# Reshaping a nanobody against an HdeA/HdeB family protein

The target was an HdeA/HdeB family protein from Rhodobacterales.

Target sequence: MKHLLTTTVAFMLMTAATTAQAETAQERKARCEAQGEIVTKAVALRLKRTNETKAKEAIKASTEEALQGAIPLLVGYIYTLPRKDLKANDVPAVFIEQCAAFEPE

Starting nanobody, numbered sequentially rather than by an antibody scheme: EVQLVESGGGVVQPGGSLRLSCAASGFTFRRSPLYWYRQAAGIERELIATISHSGTTDYVDSVKGRFTISRDNSENTMYLQMNSLRAEDTGLYYCARLRNIFFLDLYWGQGTLVTVSS

Modelled complex:
């Protein structure tokens, strides 16, 4: 009379772990490089004097959907910079380096 | 301190119009691109319109031809004229300015509520 295994009722709701995790350095570097490709295209188009609206359209056509939300902000920023600074500096490389090193407060 | 204060939201019937304002301070307004976002209940904020420092405008397809973004640099104020409003336009409307290019972080206003109901 001792063969009843206590079946532990696994009404385990798989608690989805709430993962409010900060971006790792590796994830940040990958994001900064992907955004850096957008910056590279924006700089090139601006130096060719492409209209900002047309630049956003061209970049969107060659950018995966997950990154497209960044295009208006990155292109808008590049189009506010003095063109002399875009000519004199490797702006995409500086962006990637500073983006990868940036830690939010 | 950067401040953005939206106003002009309200209740309107479908096909109606509203004009939103965004009063800005704490930054060089005339040199800054500015943005309108909206947020419907239960979804992420959506970029709907942009205006460059020089006045170049862009819109998402869902609002093209119905909404007009504008700026008055003498008043440090951005506007959104909304015409032909639809039920789908209901939500909180935010003006925004880029805070940090490396994180794509934005300064936001408090939002103004637009309700389109029949």
């Amino acid at each position: 009379m001792k063969h009843l295994l206590t079946t532990t009722v696994a009404f385990m709701l798989m608690t989805a772990a709430t993962t409010a995790q900060a971006e790792t350095a590796q994830e940040r570097k990958a994001r900064c490089e992907a955004q850096g490709e957008i910056v590279t295209k924006a700089v090139a188009l601006r130096l060719k004097r492409t209209n900002e609206t047309k630049a956003k359209e061209a970049i969107k056509a060659s950018t995966e959907e997950a990154l497209q939300g960044a295009i208006p902000l990155l292109v808008g920023y590049i189009y506010t910079l003095p063109r002399k600074d875009l000519k004199a500096n490797d702006v995409p490389a500086v962006f990637i380096e500073q983006c990868a090193a940036f830690e939010p407060e | 301190e950067v401040q953005l204060v939206e106003s002009g939201g309200g209740v309107v019937q479908p096909g109606g119009s509203l004009r939103l304002s965004c009063a800005a301070s704490g930054f060089t307004f005339r040199r800054s691109p500015l943005y309108w976002y909206r947020q419907a209940a239960g979804i992420e904020r959506e970029l709907i319109a942009t205006i460059s420092h020089s006045g170049t405008t862009d819109y998402v397809d869902s609002v093209k031809g119905r909404f007009t973004i504008s700026r008055d640099n003498s008043e440090n104020t951005m506007y959104l004229q909304m015409n032909s409003l639809r039920a789908e336009d209901t939500g909180l409307y935010y003006c925004a300015r880029l805070r940090n290019i490396f994180f794509l972080d934005l300064y936001w206003g408090q939002g103004t509520l637009v309700t389109v109901s029949s």

All structures were computed, and the binding outcomes were predicted from them rather than measured.

## 1. Leu104→His

The first variant put histidine in place of the binder's CDR3 residue Leu104, which lay against target Ala70, Leu73 and Leu74. The modelled interface deteriorated sharply, and the starting design remained the incumbent. No reliable pose emerged, probably because a polar ring suited this hydrophobic patch poorly.

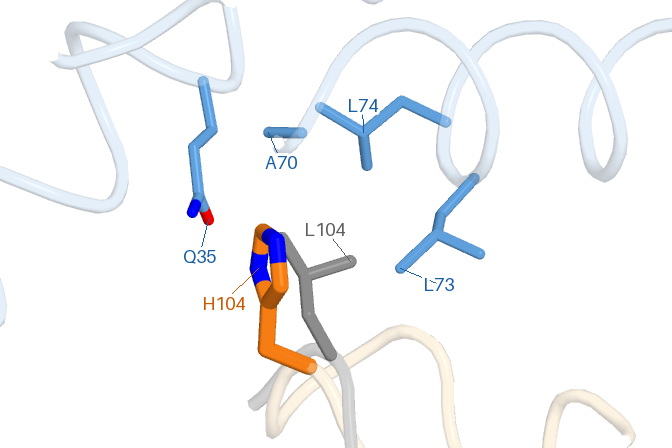
Leu104→His overlaid on the earlier pose, with the old side chain gray, the new one orange and target Gln35, Ala70, Leu73 and Leu74 blue. In every panel, a dashed line is a polar contact in that particular model; the description keeps to bonds found in a majority of the models.

## 2. Ser52→Gly

Ser52 in CDR2, which only grazed target Glu52, became glycine. The modelled interface was essentially unchanged, so the incumbent stayed. Glycine made the same marginal contact, suggesting that the serine hydroxyl contributed little at this stage.

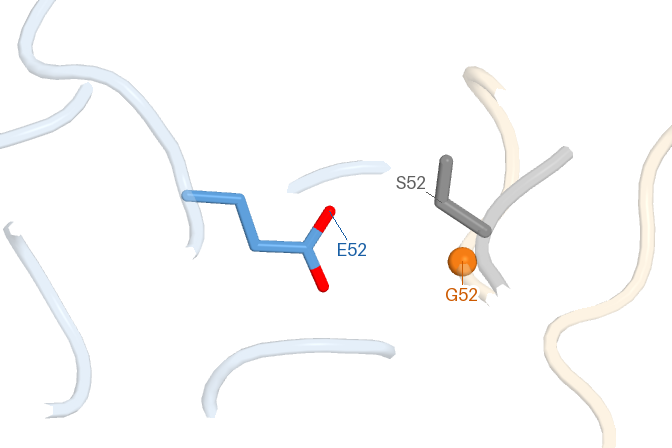
Ser52→Gly beside target Glu52.

## 3. Phe103→Tyr

Tyrosine replaced CDR3 Phe103, whose ring rested on target Arg31 and Pro104. The modelled interface improved, and this variant became the incumbent. Tyr103 kept both partners and also reached target Phe102, although binder Leu98 eased away from target Tyr77. The hydroxyl may have extended the ring's reach while suiting a partly polar site.

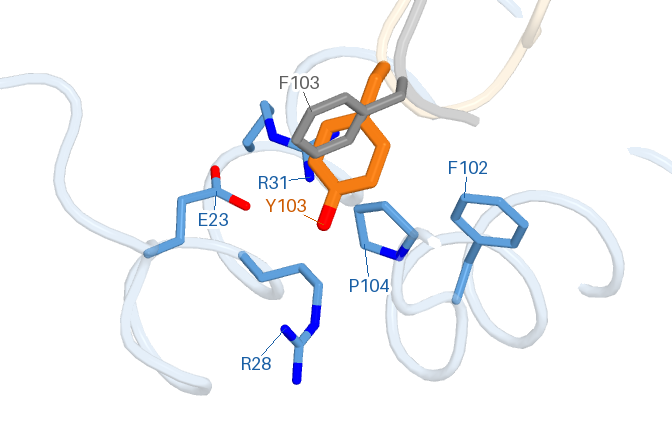
Phe103→Tyr among target Arg31, Phe102 and Pro104.

## 4. Ile101→Lys/Phe102→Leu

Two CDR3 residues changed together. Ile101 had touched target Leu74 and Tyr77. Binder Phe102 had contacted target Phe95, Gln98, Cys99 and Phe102, with a backbone hydrogen bond to target Arg31.

A severe deterioration of the modelled interface followed, and neither replacement was kept. The binder could not be placed with confidence. Burying a lysine charge or losing an aromatic ring could each have been responsible.

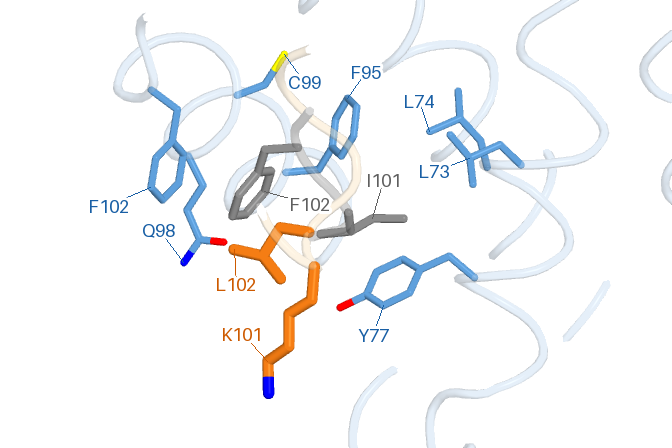
Ile101→Lys/Phe102→Leu near target Leu74, Tyr77, Phe95 and Gln98.

## 5. Leu98→Pro

Leu98, near the start of CDR3 and now only brushing target Tyr77, was exchanged for proline. The modelled interface deteriorated greatly, and leucine stayed. There was no dependable pose. Losing so light a contact hardly explained this, but proline restricts the backbone and lacks an amide hydrogen, so it may have distorted the loop's base.

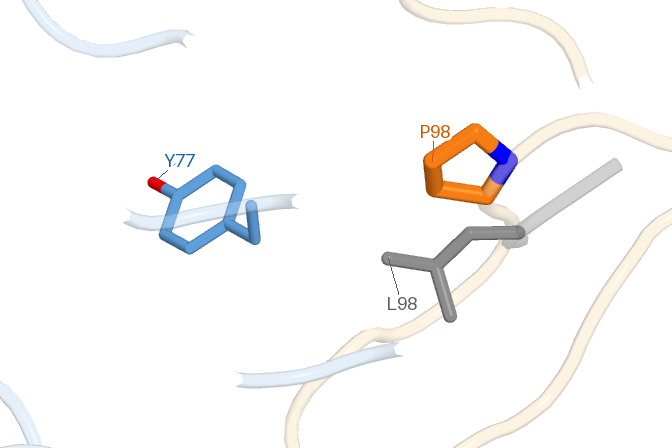
Leu98→Pro beside target Tyr77.

## 6. Ser52→Arg/Tyr103→His

This variant altered CDR2 Ser52, at the edge of target Glu52, and CDR3 Tyr103, which met target Arg31, Phe102 and Pro104. Together the replacements made the modelled interface much worse, and both were dropped. No convincing complex formed. Arginine might have crowded CDR2, or histidine might have packed poorly, but their effects could not be separated.

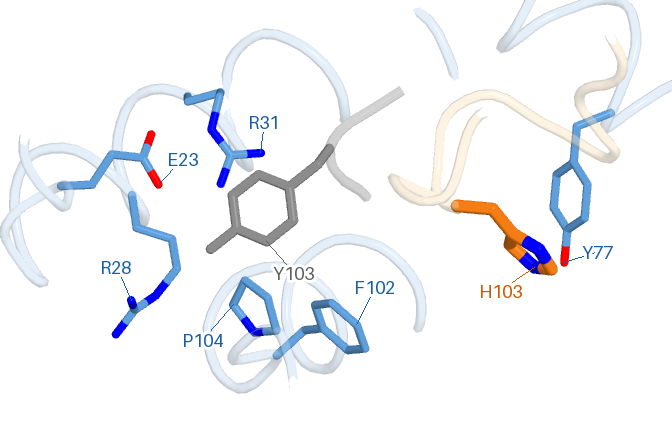
Tyr103→His overlaid on the earlier pose, near target Arg31, Phe102 and Pro104.

## 7. Asp58→Glu

Glutamate lengthened CDR2 Asp58, which had touched and hydrogen-bonded to target Thr53 and formed a salt bridge with target Lys56. The modelled interface deteriorated, leaving the incumbent in place. Glu58 lay against Lys56 and kept the salt bridge, but lost Thr53, and binder Thr50 lost its hydrogen bond to Lys56. The extra methylene apparently upset the local polar geometry even with the charge preserved.

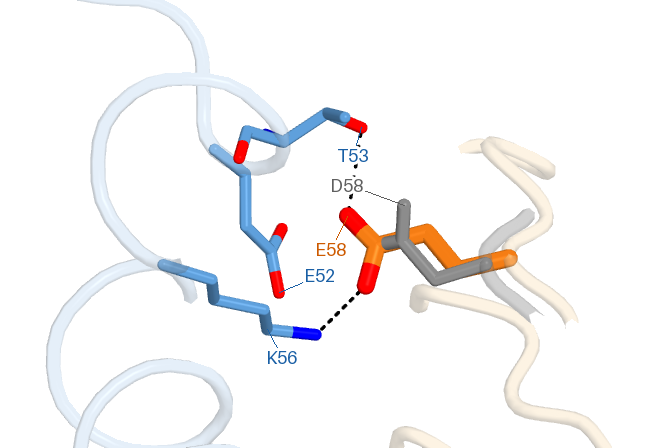
Asp58→Glu with target Glu52, Thr53 and Lys56.

## 8. Leu106→Ile

CDR3 Leu106, which leaned on target Leu73, became its isomer isoleucine. The modelled interface deteriorated steeply, and the variant was discarded. It gave no trustworthy pose. Since size and hydrophobicity were nearly conserved, branching closer to the backbone was a plausible cause.

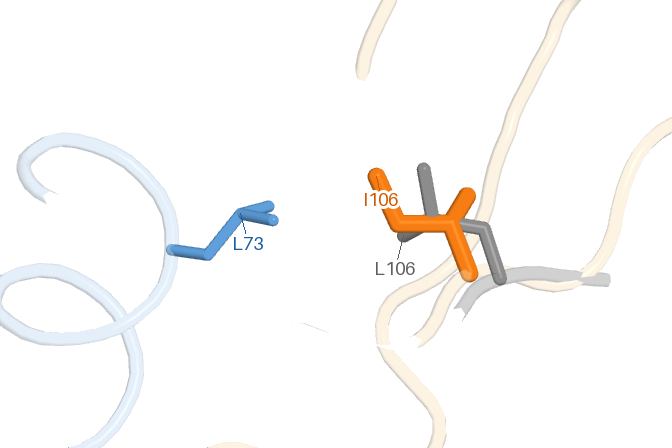
Leu106→Ile overlaid on the earlier pose beside target Leu73.

## 9. Ile101→Phe

Phenylalanine took the place of CDR3 Ile101, which sat against target Leu74 and Tyr77. This improved the modelled interface, and the replacement joined Tyr103 in a new incumbent.

Phe101 retained both contacts and added target Val39, Ile78 and Phe95, suggesting that its ring filled a hydrophobic recess between helices more completely. Its neighbours shifted too. Binder Leu98 regained target Tyr77, while binder Phe102 picked up target Val94 but gave up target Cys99, target Phe102 and the backbone hydrogen bond to Arg31.

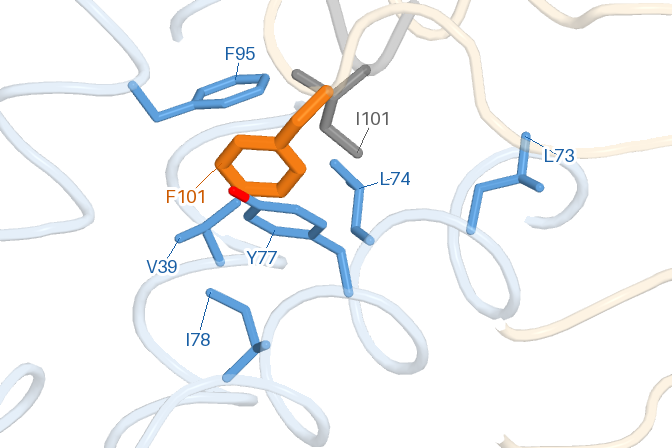
Ile101→Phe among target Val39, Leu74, Tyr77, Ile78 and Phe95.

## 10. Asp58→Ala

Binder Asp58, still salt-bridged to target Lys56, was trimmed to alanine. The modelled interface suffered a large deterioration, so aspartate was retained. The pose became uncertain. A methyl group offers neither charge nor hydrogen bonds, which probably made it a poor partner for this polar surface.

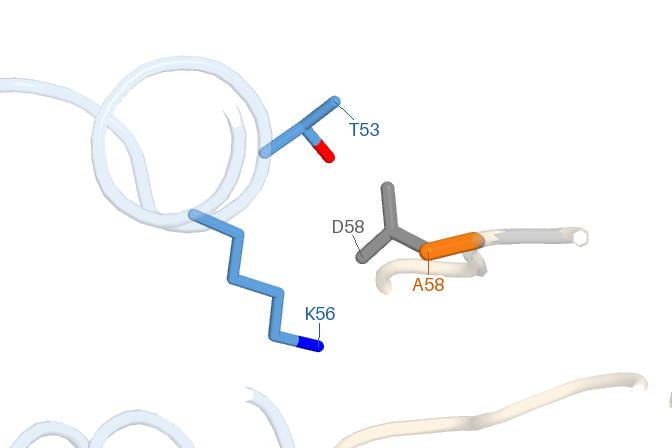
Asp58→Ala overlaid on the earlier pose, with target Thr53 and Lys56.

## 11. Asp58→Gln

Next, glutamine replaced the same aspartate opposite target Lys56. The modelled interface deteriorated, though less than with alanine, and the incumbent held. Gln58 touched Lys56 without a salt bridge. A neutral polar side chain thus seemed only a partial substitute for the short acid.

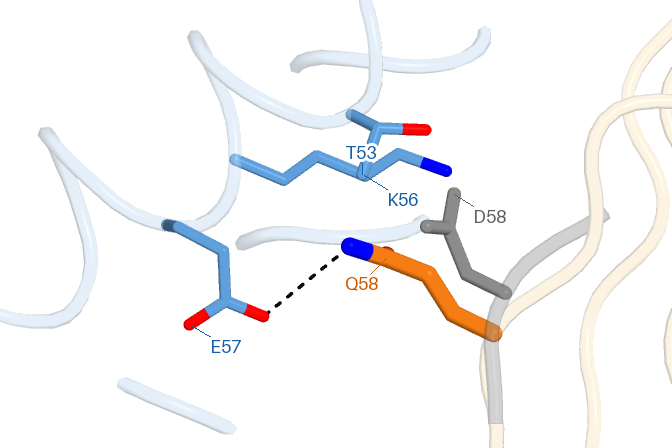
Asp58→Gln near target Thr53, Lys56 and Glu57.

## 12. Leu106→Phe

An aromatic ring was introduced at binder Leu106, a partner of target Leu73. The result was a far poorer modelled interface, and leucine was kept. No pose could be assigned reliably. Taken with the isoleucine variant, this suggested that the position depended on leucine's shape as well as its hydrophobicity.

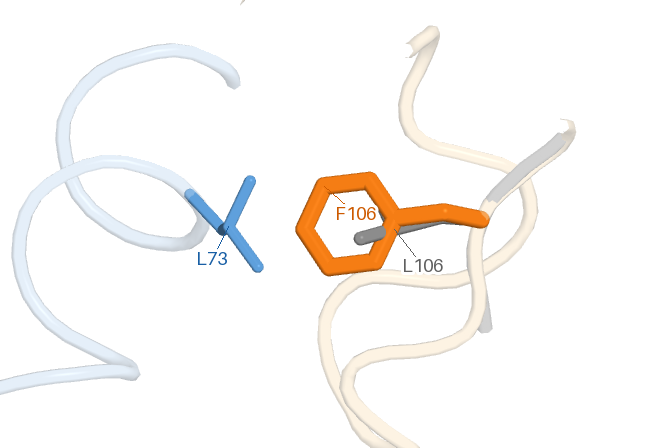
Leu106→Phe overlaid on the earlier pose beside target Leu73.

## 13. Tyr35→Arg

In CDR1, Tyr35 covered target Pro72 and Leu73 and was changed to arginine. The modelled interface deteriorated drastically, and the incumbent stood. The variant had no well-defined pose, possibly because a flexible, charged side chain could not replace a flat ring against nonpolar residues.

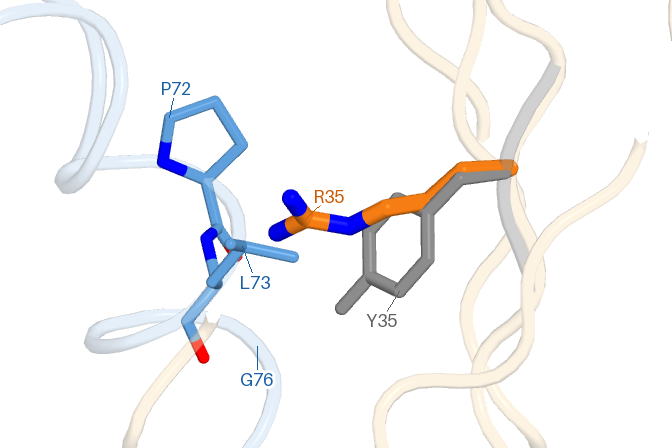
Tyr35→Arg overlaid on the earlier pose, with target Pro72, Leu73 and Gly76.

## 14. Leu104→Ile

Isoleucine was substituted for binder Leu104, which spanned target Ala70, Leu73 and Leu74. The modelled interface deteriorated, and the replacement was not carried forward. Ile104 reached only Leu74. Along with the histidine result, this implied a need for both a nonpolar side chain and leucine's forked tip.

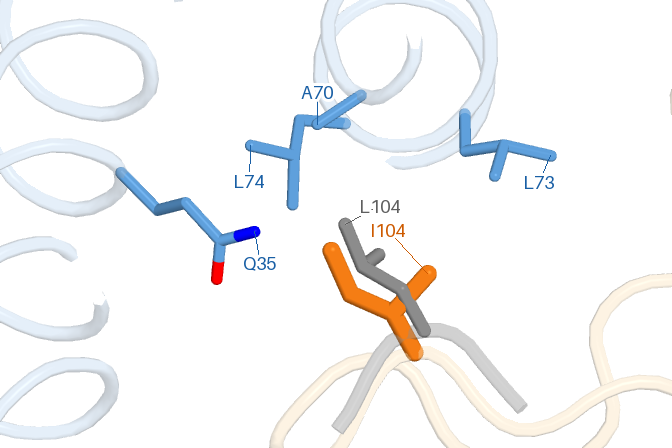
Leu104→Ile facing target Ala70, Leu73 and Leu74.

## 15. Phe102→Met

Binder Phe102, seated on target Val94, Phe95 and Gln98, became methionine. The modelled interface deteriorated heavily, so phenylalanine remained. Met102 still met Phe95 and Gln98 but missed Val94. That loss alone seemed small for the outcome, and the ring's rigid, broad face may also have mattered.

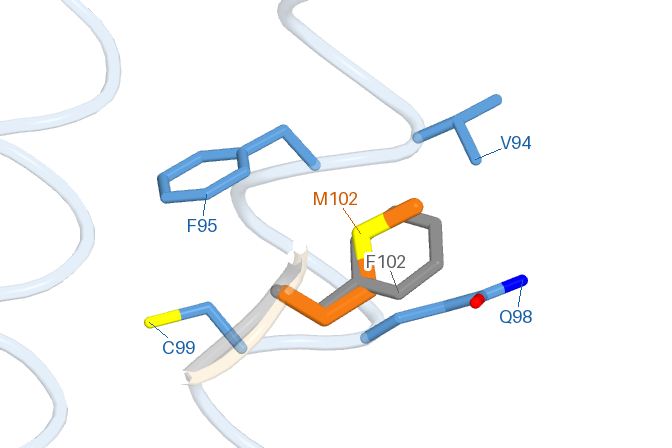
Phe102→Met against target Val94, Phe95, Gln98 and Cys99.

## 16. His53→Thr/Phe102→Asp

Replacements were paired at CDR2 His53, which touched target Thr80, and at binder Phe102, which contacted target Val94, Phe95 and Gln98. The modelled interface became far worse, and the incumbent was unchanged. No credible pose remained. A carboxylate on a largely nonpolar surface was the likelier cause, given that methionine had also fared badly there, but threonine could have contributed.

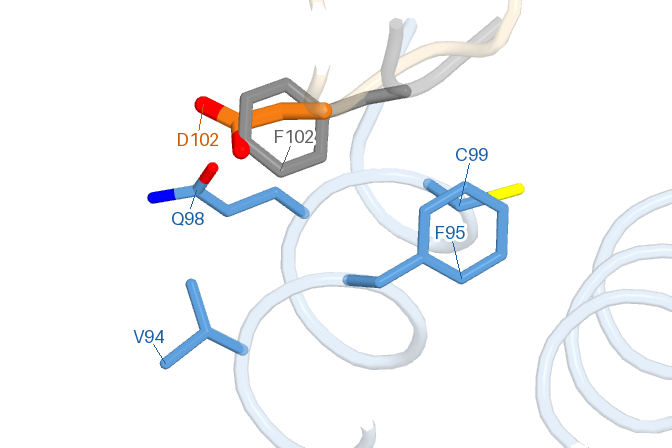
Phe102→Asp with target Val94, Phe95, Gln98 and Cys99.

## 17. His53→Gln

Binder His53, next to target Thr80, was now changed alone, to glutamine. The modelled interface held about level, and histidine stayed in the incumbent. Gln53 preserved the contact with Thr80, which apparently did not require an imidazole ring.

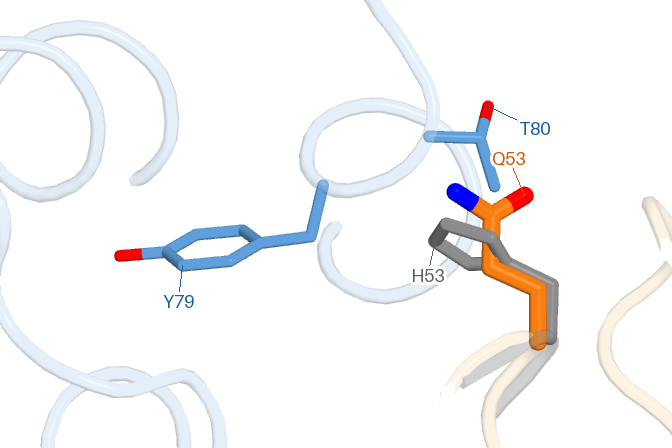
His53→Gln beside target Tyr79 and Thr80.

## 18. Thr56→Ser/Tyr103→Ser

Serines replaced CDR2 Thr56, which scarcely reached target Thr53, and CDR3 Tyr103, which lay on target Arg31, Phe102 and Pro104. The modelled interface improved, and both replacements entered the incumbent.

Ser56 settled against target Glu52 and hydrogen-bonded to target Thr53 and Lys56, while binder Ser52 and Ser54 gained hydrogen bonds to Glu52. Ser103 kept only target Phe102. Removing threonine's methyl group may have let CDR2 approach the polar helix more closely, but neither replacement was tested alone, so the gain belonged to the pair.

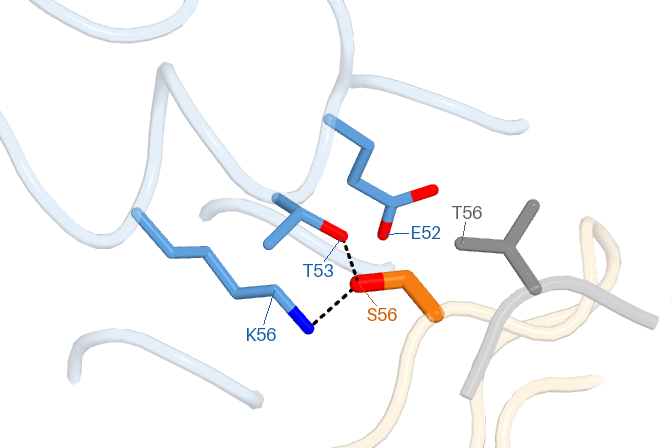
Thr56→Ser among target Glu52, Thr53 and Lys56.

## 19. Asp58→Trp

Tryptophan replaced binder Asp58, by now in only faint contact with target Lys56. The modelled interface deteriorated sharply, and the incumbent was retained. Trp58 pressed on target Lys56 and Pro72 and hydrogen-bonded to target Glu57. However, binder Tyr35 lost its packing against Pro72, and binder Ser52 and Ser54 lost their bonds to target Glu52. The bulky ring probably made its contacts by displacing more useful ones.

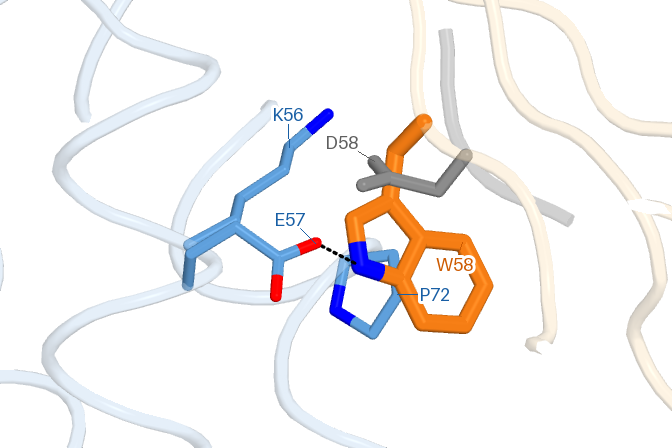
Asp58→Trp near target Lys56, Glu57 and Pro72.

## The final design

The best design was variant 18, carrying Thr56→Ser/Ile101→Phe/Phe103→Ser relative to the start. Its modelled interface was greatly improved over the starting one and was predicted with confidence.

Final sequence: EVQLVESGGGVVQPGGSLRLSCAASGFTFRRSPLYWYRQAAGIERELIATISHSGSTDYVDSVKGRFTISRDNSENTMYLQMNSLRAEDTGLYYCARLRNFFSLDLYWGQGTLVTVSS

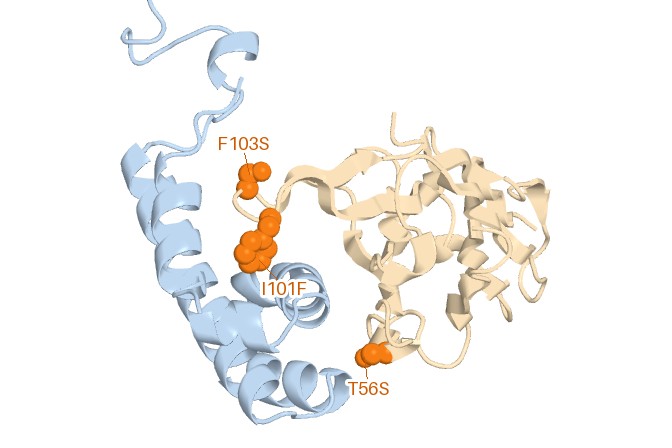
The whole final complex, with the target pale blue, the binder pale orange and the side chains that differ from the start as orange spheres.

## What this target wants from a binder

The predictions favored a closely fitted hydrophobic CDR3. Binder Phe101 reached target Val39, Leu74, Tyr77, Ile78 and Phe95, binder Phe102 covered target Val94, Phe95 and Gln98, and binder Leu104 spanned target Ala70, Leu73 and Leu74. Leucine was also preferred at binder positions 98 and 106. In CDR1, Tyr35 supplied a ring against target Pro72 and Leu73 and a hydrogen bond to the backbone of Pro72.

Opposite target Glu52, Thr53 and Lys56, the favored design used small hydrogen-bonding side chains, with serines at binder positions 52, 54 and 56. Aspartate outperformed every alternative tried at binder position 58, although its faint final contact did not explain why. Binder position 53 tolerated glutamine, and position 103 needed no ring, at least alongside Ser56.

The predictions disfavored charged or polar residues on the hydrophobic patches, proline at the base of CDR3 and bulk at binder position 58. Even conservative replacements, such as isoleucine for Leu104 or Leu106 and methionine for the binder's Phe102, were predicted to weaken binding.